The target was the ribosomal subunit interface protein.

Target sequence: MNLEIKGTHGYSPGGSTREYIDKKLKRLNHVESHMADLHLTLNREKNGEFRTEANFHFRWGAMGHIRVADRDLFKALDSLFDKIEVKATKEKDKIQEH

Starting minibinder sequence: MTRQQLKEELEHLQNGYNYFSRLVKRAKKEMGEKKAADYTKDDVEVMSSMLVEMAQIRALLAQ

Here is the predicted structure of the unmutated complex.
Amino acid sequence: MNLEIKGTHGYSPGGSTREYIDKKLKRLNHVESHMADLHLTLNREKNGEFRTEANFHFRWGAMGHIRVADRDLFKALDSLFDKIEVKATKEKDKIQEH
Amino acid sequence: MTRQQLKEELEHLQNGYNYFSRLVKRAKKEMGEKKAADYTKDDVEVMSSMLVEMAQIRALLAQ
């Protein structure tokens, strides 16, 4: 799986943020083999909210896009990765039915 | 990084630390300490990294 993590609007993810993302990715390992790429975008808004986005492609061409905002970056990341897992599991189930 | 940016980063890390602390506390209550320790091992490791980062930011703000 090709992985890209990008901060925007002058935000650069710190060491603990990157460490947490890496640990969450390990927990996606049951669907990772089916994903061609994952692009994570992290943004700190002027109002203090963090906006997280995930854009990903499955190896069979299906796509996913998820956006989560929260004043707490780590809470937003938890929700983002939960939604990635749900979406990936649903797409995997569709392929296995055919 | 400006002093304002350092203060904002410190606040962000404090909020994240407190979030993980609540998750760890809830896990202990729901599944017992032994299972919770395994379940939250990665969260606790990230909390340790946050403490180091917050200490570094506090030192910069003290200059």
């Amino acid at each position: 799986m090709n992985l890209e993590i990008k901060g925007t609007h002058g935000y650069s993810p710190g060491g603990s943020t990157r460490e947490y993302i890496d640990k969450k990715l390990k927990r996606l390992n049951h669907v990772e083999s089916h994903m061609a790429d994952l692009h994570l975008t992290l943004n700190r808004e002027k109002n203090g909210e963090f906006r997280t986005e995930a854009n990903f492609h499955f190896r069979w061409g299906a796509m996913g896009h998820i956006r989560v905002a929260d004043r707490d970056l780590f809470k937003a990341l938890d929700s983002l990765f939960d939604k990635i897992e749900v979406k990936a599991t649903k797409e995997k189930d569709k392929i296995q039915e055919h | 990084m400006t002093r304002q940016q350092l203060k904002e980063e410190l606040e962000h890390l404090q909020n994240g630390y407190n979030y993980f602390s609540r998750l760890v506390k809830r896990a202990k209550k729901e599944m017992g300490e032994k299972k919770a320790a395994d379940y939250t091992k990665d969260d606790v490791e990230v909390m340790s990294s946050m403490l180091v980062e917050m200490a570094q930011i506090r030192a910069l703000l003290a200059q």

Every structure and binding outcome here was predicted, and none was measured.

The first candidate, E8Q, was classed as neutral for predicted affinity. Binder Glu8, on helix 1, made a backbone hydrogen bond with target Arg44. Glutamine kept that bond and added packing against Arg44, while binder Ser49 stopped packing against target Ser16. The negative charge seemed dispensable, and the starting design remained the parent.

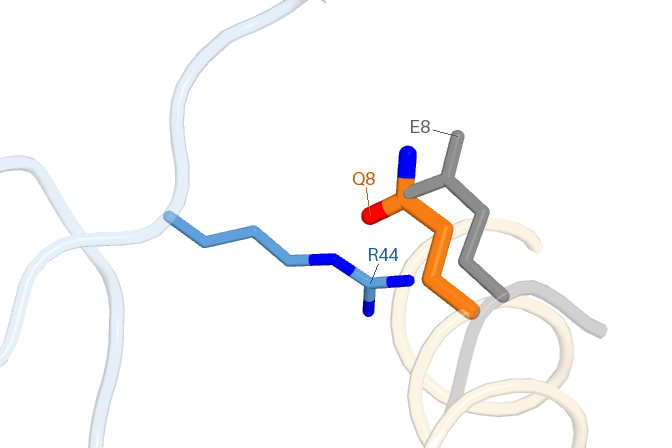
E8Q beside target Arg44, with the old side chain in gray, the new one in orange and target residues in blue. Only one of the repeated predictions is pictured each time, with dashes for its possible hydrogen bonds; the text counts only contacts that most of the models share.

Adopting D42Y was predicted to leave the target more weakly held. Binder Asp42, on helix 2, formed salt bridges with target Lys23 and Arg27. Tyrosine still lay against Lys23 but had no charge to offer, which probably explained the drop. Binder Ser49 also lost its packing with target Ser16, and the mutation was discarded.

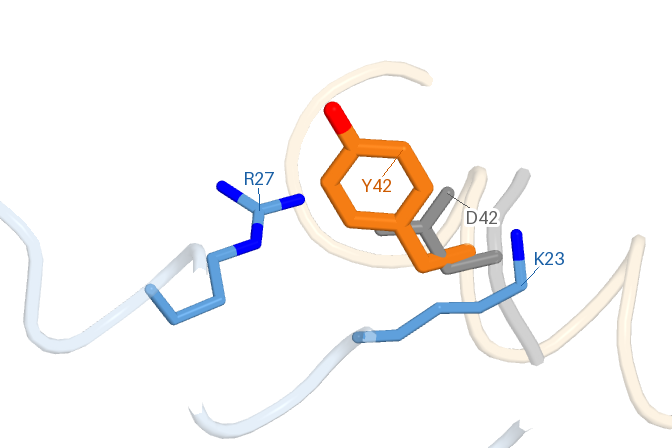
D42Y with target Lys23 and Arg27.

In the presence of G16H, modelled binding appeared greatly diminished. Binder Gly16, on helix 1, only grazed target Asp72 and Phe74, and the histidine variant could not be placed reliably on the target. A plausible reading was that the helix passed too close to leave room for a ring. Glycine stayed.

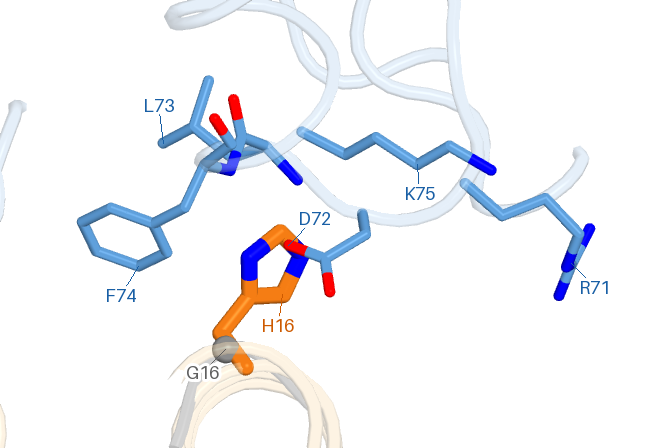
G16H laid onto the parent's pose, with target Arg71, Asp72, Leu73, Phe74 and Lys75.

With Y19R in place, the computed engagement of the target was far worse than the parent's. Binder Tyr19, on helix 1, rested against target Asp72, Phe74, Lys75 and Asp78 and hydrogen-bonded to Asp78. Arginine gave no dependable complex despite the nearby acids, suggesting that charge could not replace the aromatic ring. It was not kept.

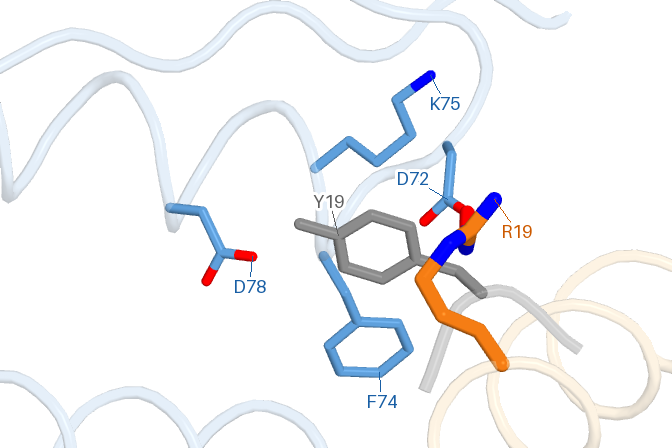
Y19R with target Asp72, Phe74, Lys75 and Asp78.

The predicted grip of the Y19Q variant loosened sharply. Glutamine can donate a hydrogen bond, as binder Tyr19 did to target Asp78, but it lacks the broad ring, and no convincing binding mode emerged. Both replacements pointed to tyrosine's combination of packing and hydrogen bonding, which the parent retained.

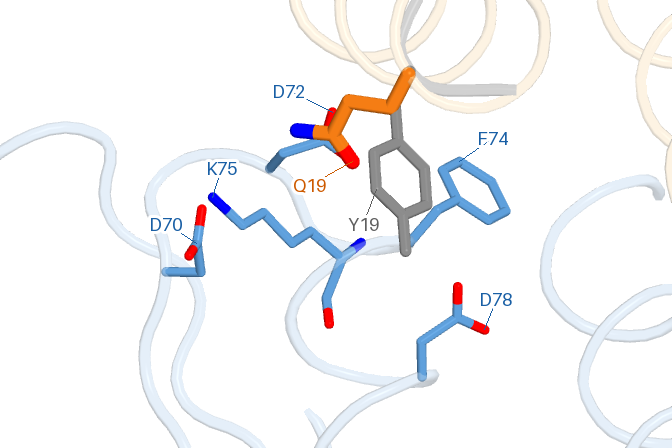
Y19Q laid onto the parent's pose, with target Asp70, Asp72, Phe74, Lys75 and Asp78.

Against the target, the G16A variant performed far worse than the parent in the prediction. Adding just a methyl group where binder Gly16 skimmed target Asp72 and Phe74 left the complex uncertain. Together with the histidine result, this suggested that the position had no space for a side chain, and alanine was dropped.

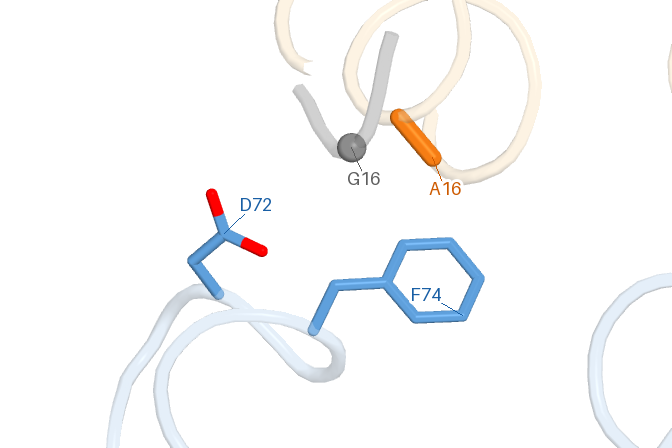
G16A with target Asp72 and Phe74.

The next candidate, E45L, was classed as strongly reducing predicted affinity. Binder Glu45, on helix 2, sat near the like charge of target Glu19 but also formed a salt bridge with target Lys23. Leucine yielded no trustworthy pose and was set aside. The salt bridge may have been worth more than any relief from repulsion.

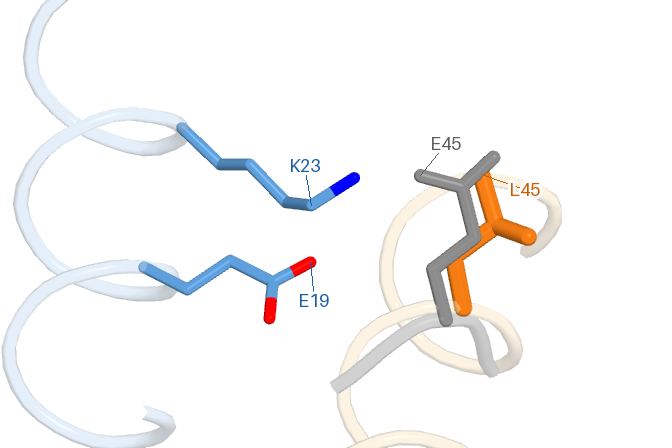
E45L with target Glu19 and Lys23.

With Y39K adopted, the target was expected to be held more tightly. Binder Tyr39, on helix 2, had only brushed target Arg27, whereas lysine made a backbone hydrogen bond with it. Since both residues are positive, that bond was a likelier explanation than attraction between their side chains. This candidate became the parent.

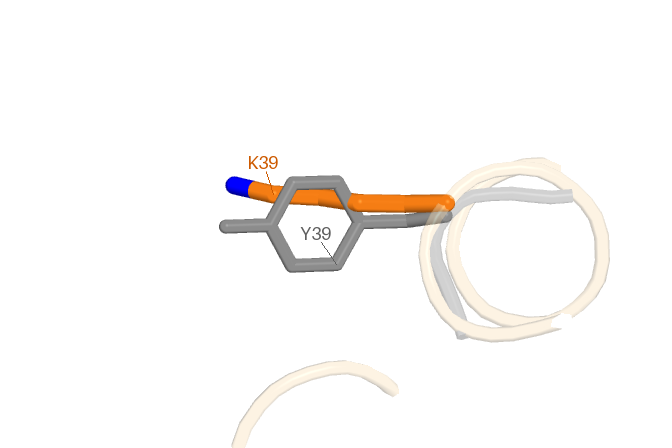
Y39K, with no target residue close enough to be drawn.

In the presence of D42S, predicted binding appeared much diminished relative to the new parent. Serine still touched target Lys23, but the salt bridges from binder Asp42 to target Lys23 and Arg27 were gone. A large and a small neutral residue had now both fared worse, implicating the lost charge. Aspartate was retained.

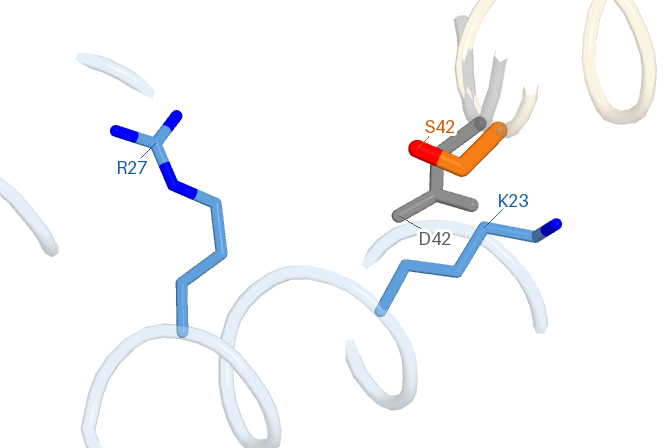
D42S with target Lys23 and Arg27.

With H12F in place, the model engaged the target far less well than the parent did. Binder His12, on helix 1, nestled against target Phe50, Leu73 and Phe74. Although those neighbours are hydrophobic, phenylalanine produced no reliable arrangement, perhaps because its larger ring did not fit. The parent was unchanged.

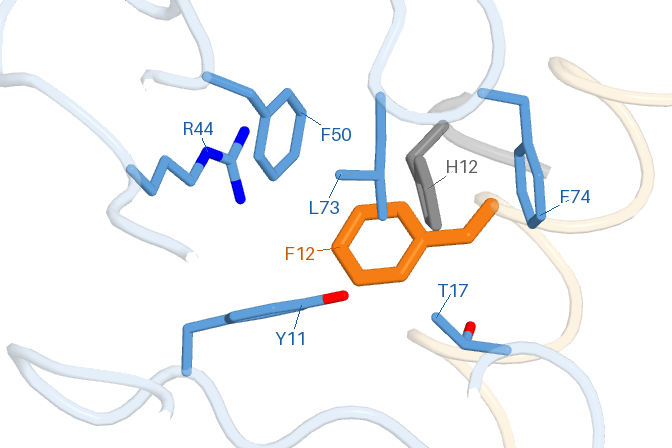
H12F with target Tyr11, Thr17, Arg44, Phe50, Leu73 and Phe74.

The computed grip of the H12N variant tightened greatly. Binder Asn12 packed against target Phe50, without histidine's contacts to Leu73 and Phe74 in this model. Elsewhere, binder Glu8 gained packing with target Arg44 and binder Met50 gained a backbone hydrogen bond with target Ser16, while binder Glu53 lost packing with target Gly15. The smaller polar side chain may have let both helices settle better. H12N joined Y39K in the parent.

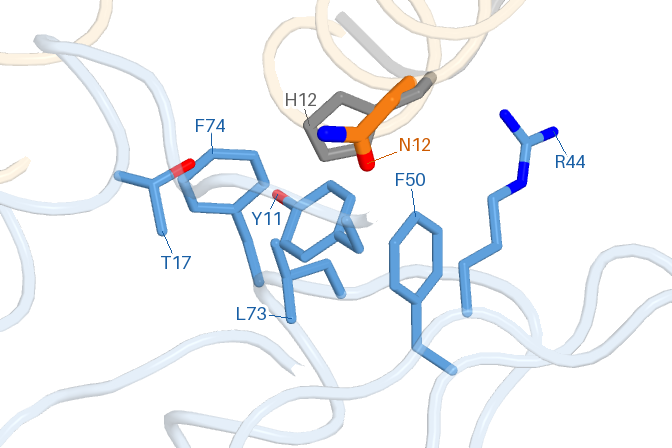
H12N with target Tyr11, Thr17, Arg44, Phe50, Leu73 and Phe74.

Against the target, the N12W variant was predicted to perform far worse than that parent. Binder Asn12 had fitted beside target Phe50, but with tryptophan the binder found no credible placement. Asparagine ranked above histidine and both bigger rings did poorly, consistent with a cramped site. Asparagine stayed.

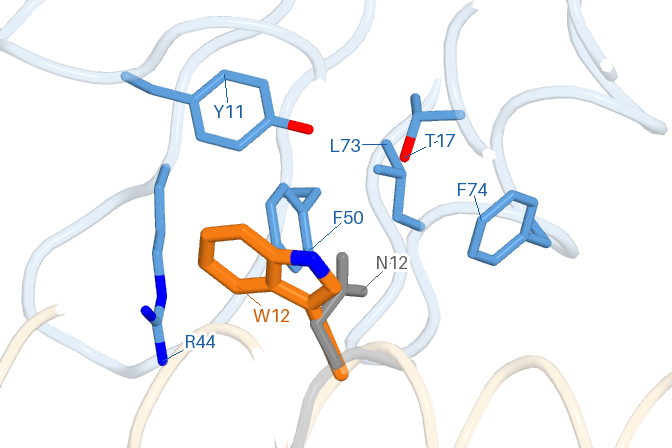
N12W with target Tyr11, Thr17, Arg44, Phe50, Leu73 and Phe74.

The D43K candidate was classed as enhancing predicted affinity. Binder Asp43, on helix 2, had hardly reached target Tyr20. The longer lysine packed against Tyr20, hydrogen-bonded to it and formed a salt bridge with target Asp78, while binder Leu13 gained contact with target Phe74. These gains apparently outweighed the nearby positive charge of target Lys24, and the mutation was carried forward.

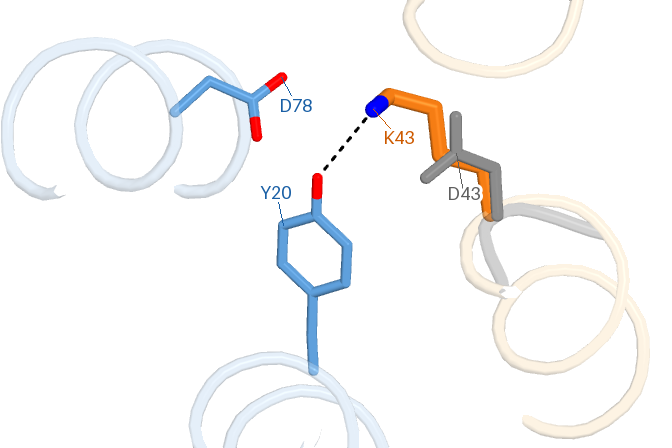
D43K with target Tyr20 and Asp78.

Adopting V46T was expected to leave the target held about as tightly as by the parent. Binder Val46, on helix 2, lay against target Glu19, Tyr20 and Lys23, while the similarly shaped but more polar threonine kept only Tyr20. The contacts did not explain why that loss was tolerated. Valine remained.

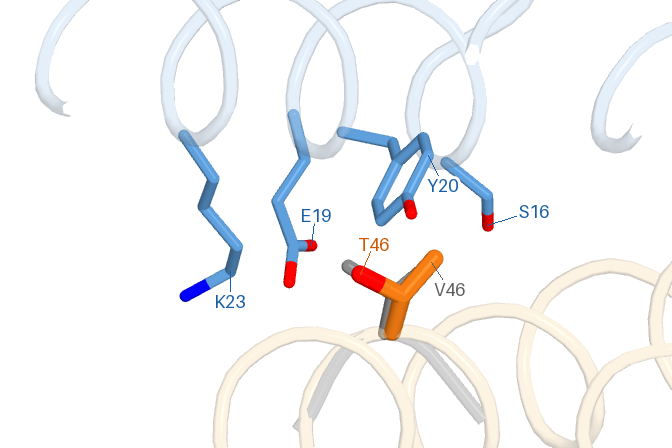
V46T with target Ser16, Glu19, Tyr20 and Lys23.

In the presence of E8S, modelled binding appeared essentially unaffected. Serine kept the backbone hydrogen bond with target Arg44 but lost the packing against it, and binder Asn12 lost a contact with target Leu73 seen in the current parent. As with glutamine, the side chain seemed to matter little, and the parent kept Glu8.

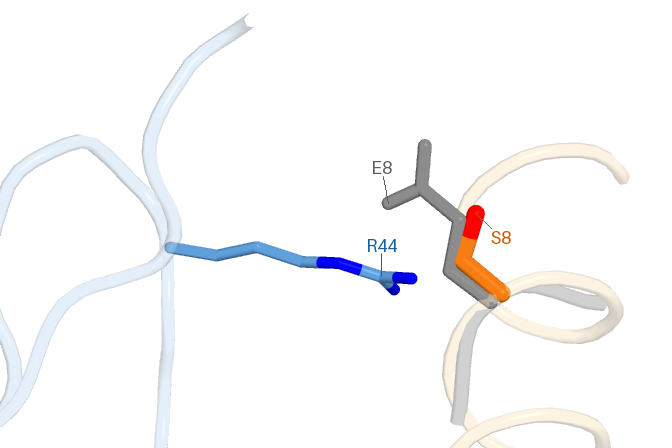
E8S with target Arg44.

With F20M in place, predicted engagement was on par with the parent's. Binder Phe20, on helix 1, leaned against target Tyr20 and Phe74, and methionine did the same. Hydrophobic bulk seemed sufficient here without a ring, but the mutation was not taken forward.

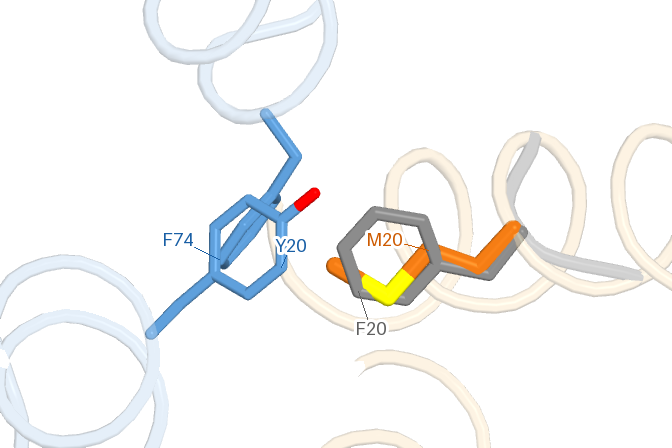
F20M with target Tyr20 and Phe74.

The predicted grip of the S49L variant neither tightened nor loosened appreciably. Binder Ser49, on helix 2, made a backbone hydrogen bond with target Ser16 and a hydrogen bond to target Glu19, whereas leucine simply packed against Glu19. Binder Val46 traded target Glu19 for Ser16, and binder Glu53 gained packing and a hydrogen bond to the backbone of target Gly15. Binder Glu11 lost its salt bridge with target Arg44, and binder Leu13 its contact with target Phe74. Gains and losses may have cancelled, and serine stayed.

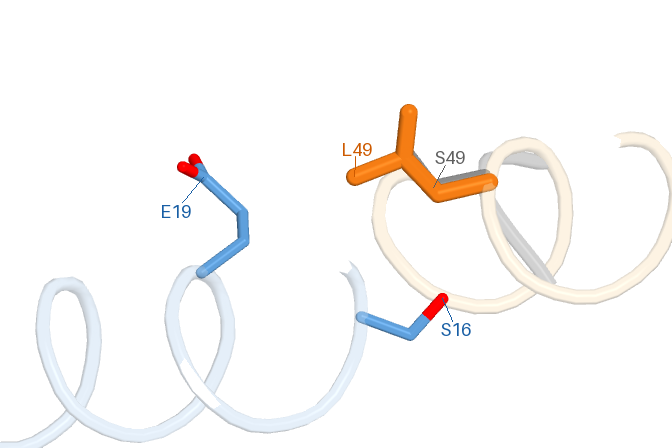
S49L with target Ser16 and Glu19.

The best design overall combined H12N, Y39K and D43K. It had a confidently modelled interface and ranked far above the start in predicted binding.

Final sequence: MTRQQLKEELENLQNGYNYFSRLVKRAKKEMGEKKAADKTKDKVEVMSSMLVEMAQIRALLAQ

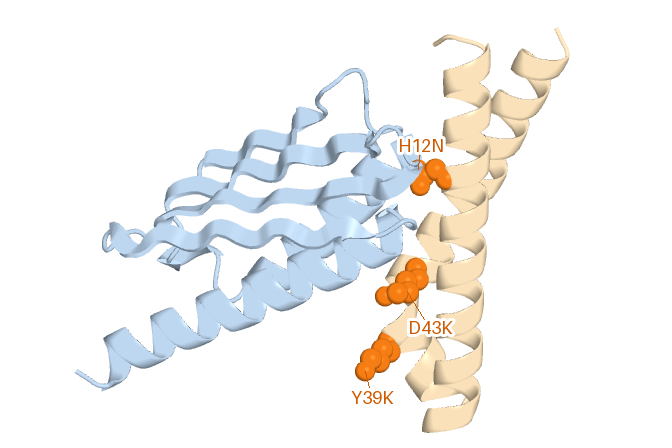
The final complex, with the target in pale blue, the binder in pale orange and the side chains changed by H12N, Y39K and D43K as orange spheres.

On binder helix 1, the predictions favored a close fit around target Phe74: a compact, polar asparagine at 12, glycine at 16, tyrosine at 19 and a hydrophobic residue such as phenylalanine or methionine at 20. On helix 2, they favored acids at 42 and 45 facing the target's Lys23 and Arg27 patch, lysine at 43 reaching target Tyr20 and Asp78, and lysine over tyrosine at 39. Binder positions 8, 46 and 49 tolerated the mutations tried. The changes to avoid, by these predictions, were large aromatic rings at 12, even a small side chain at 16, replacing the tyrosine at 19 with a flexible polar residue, and removing the negative charge at 42 or 45.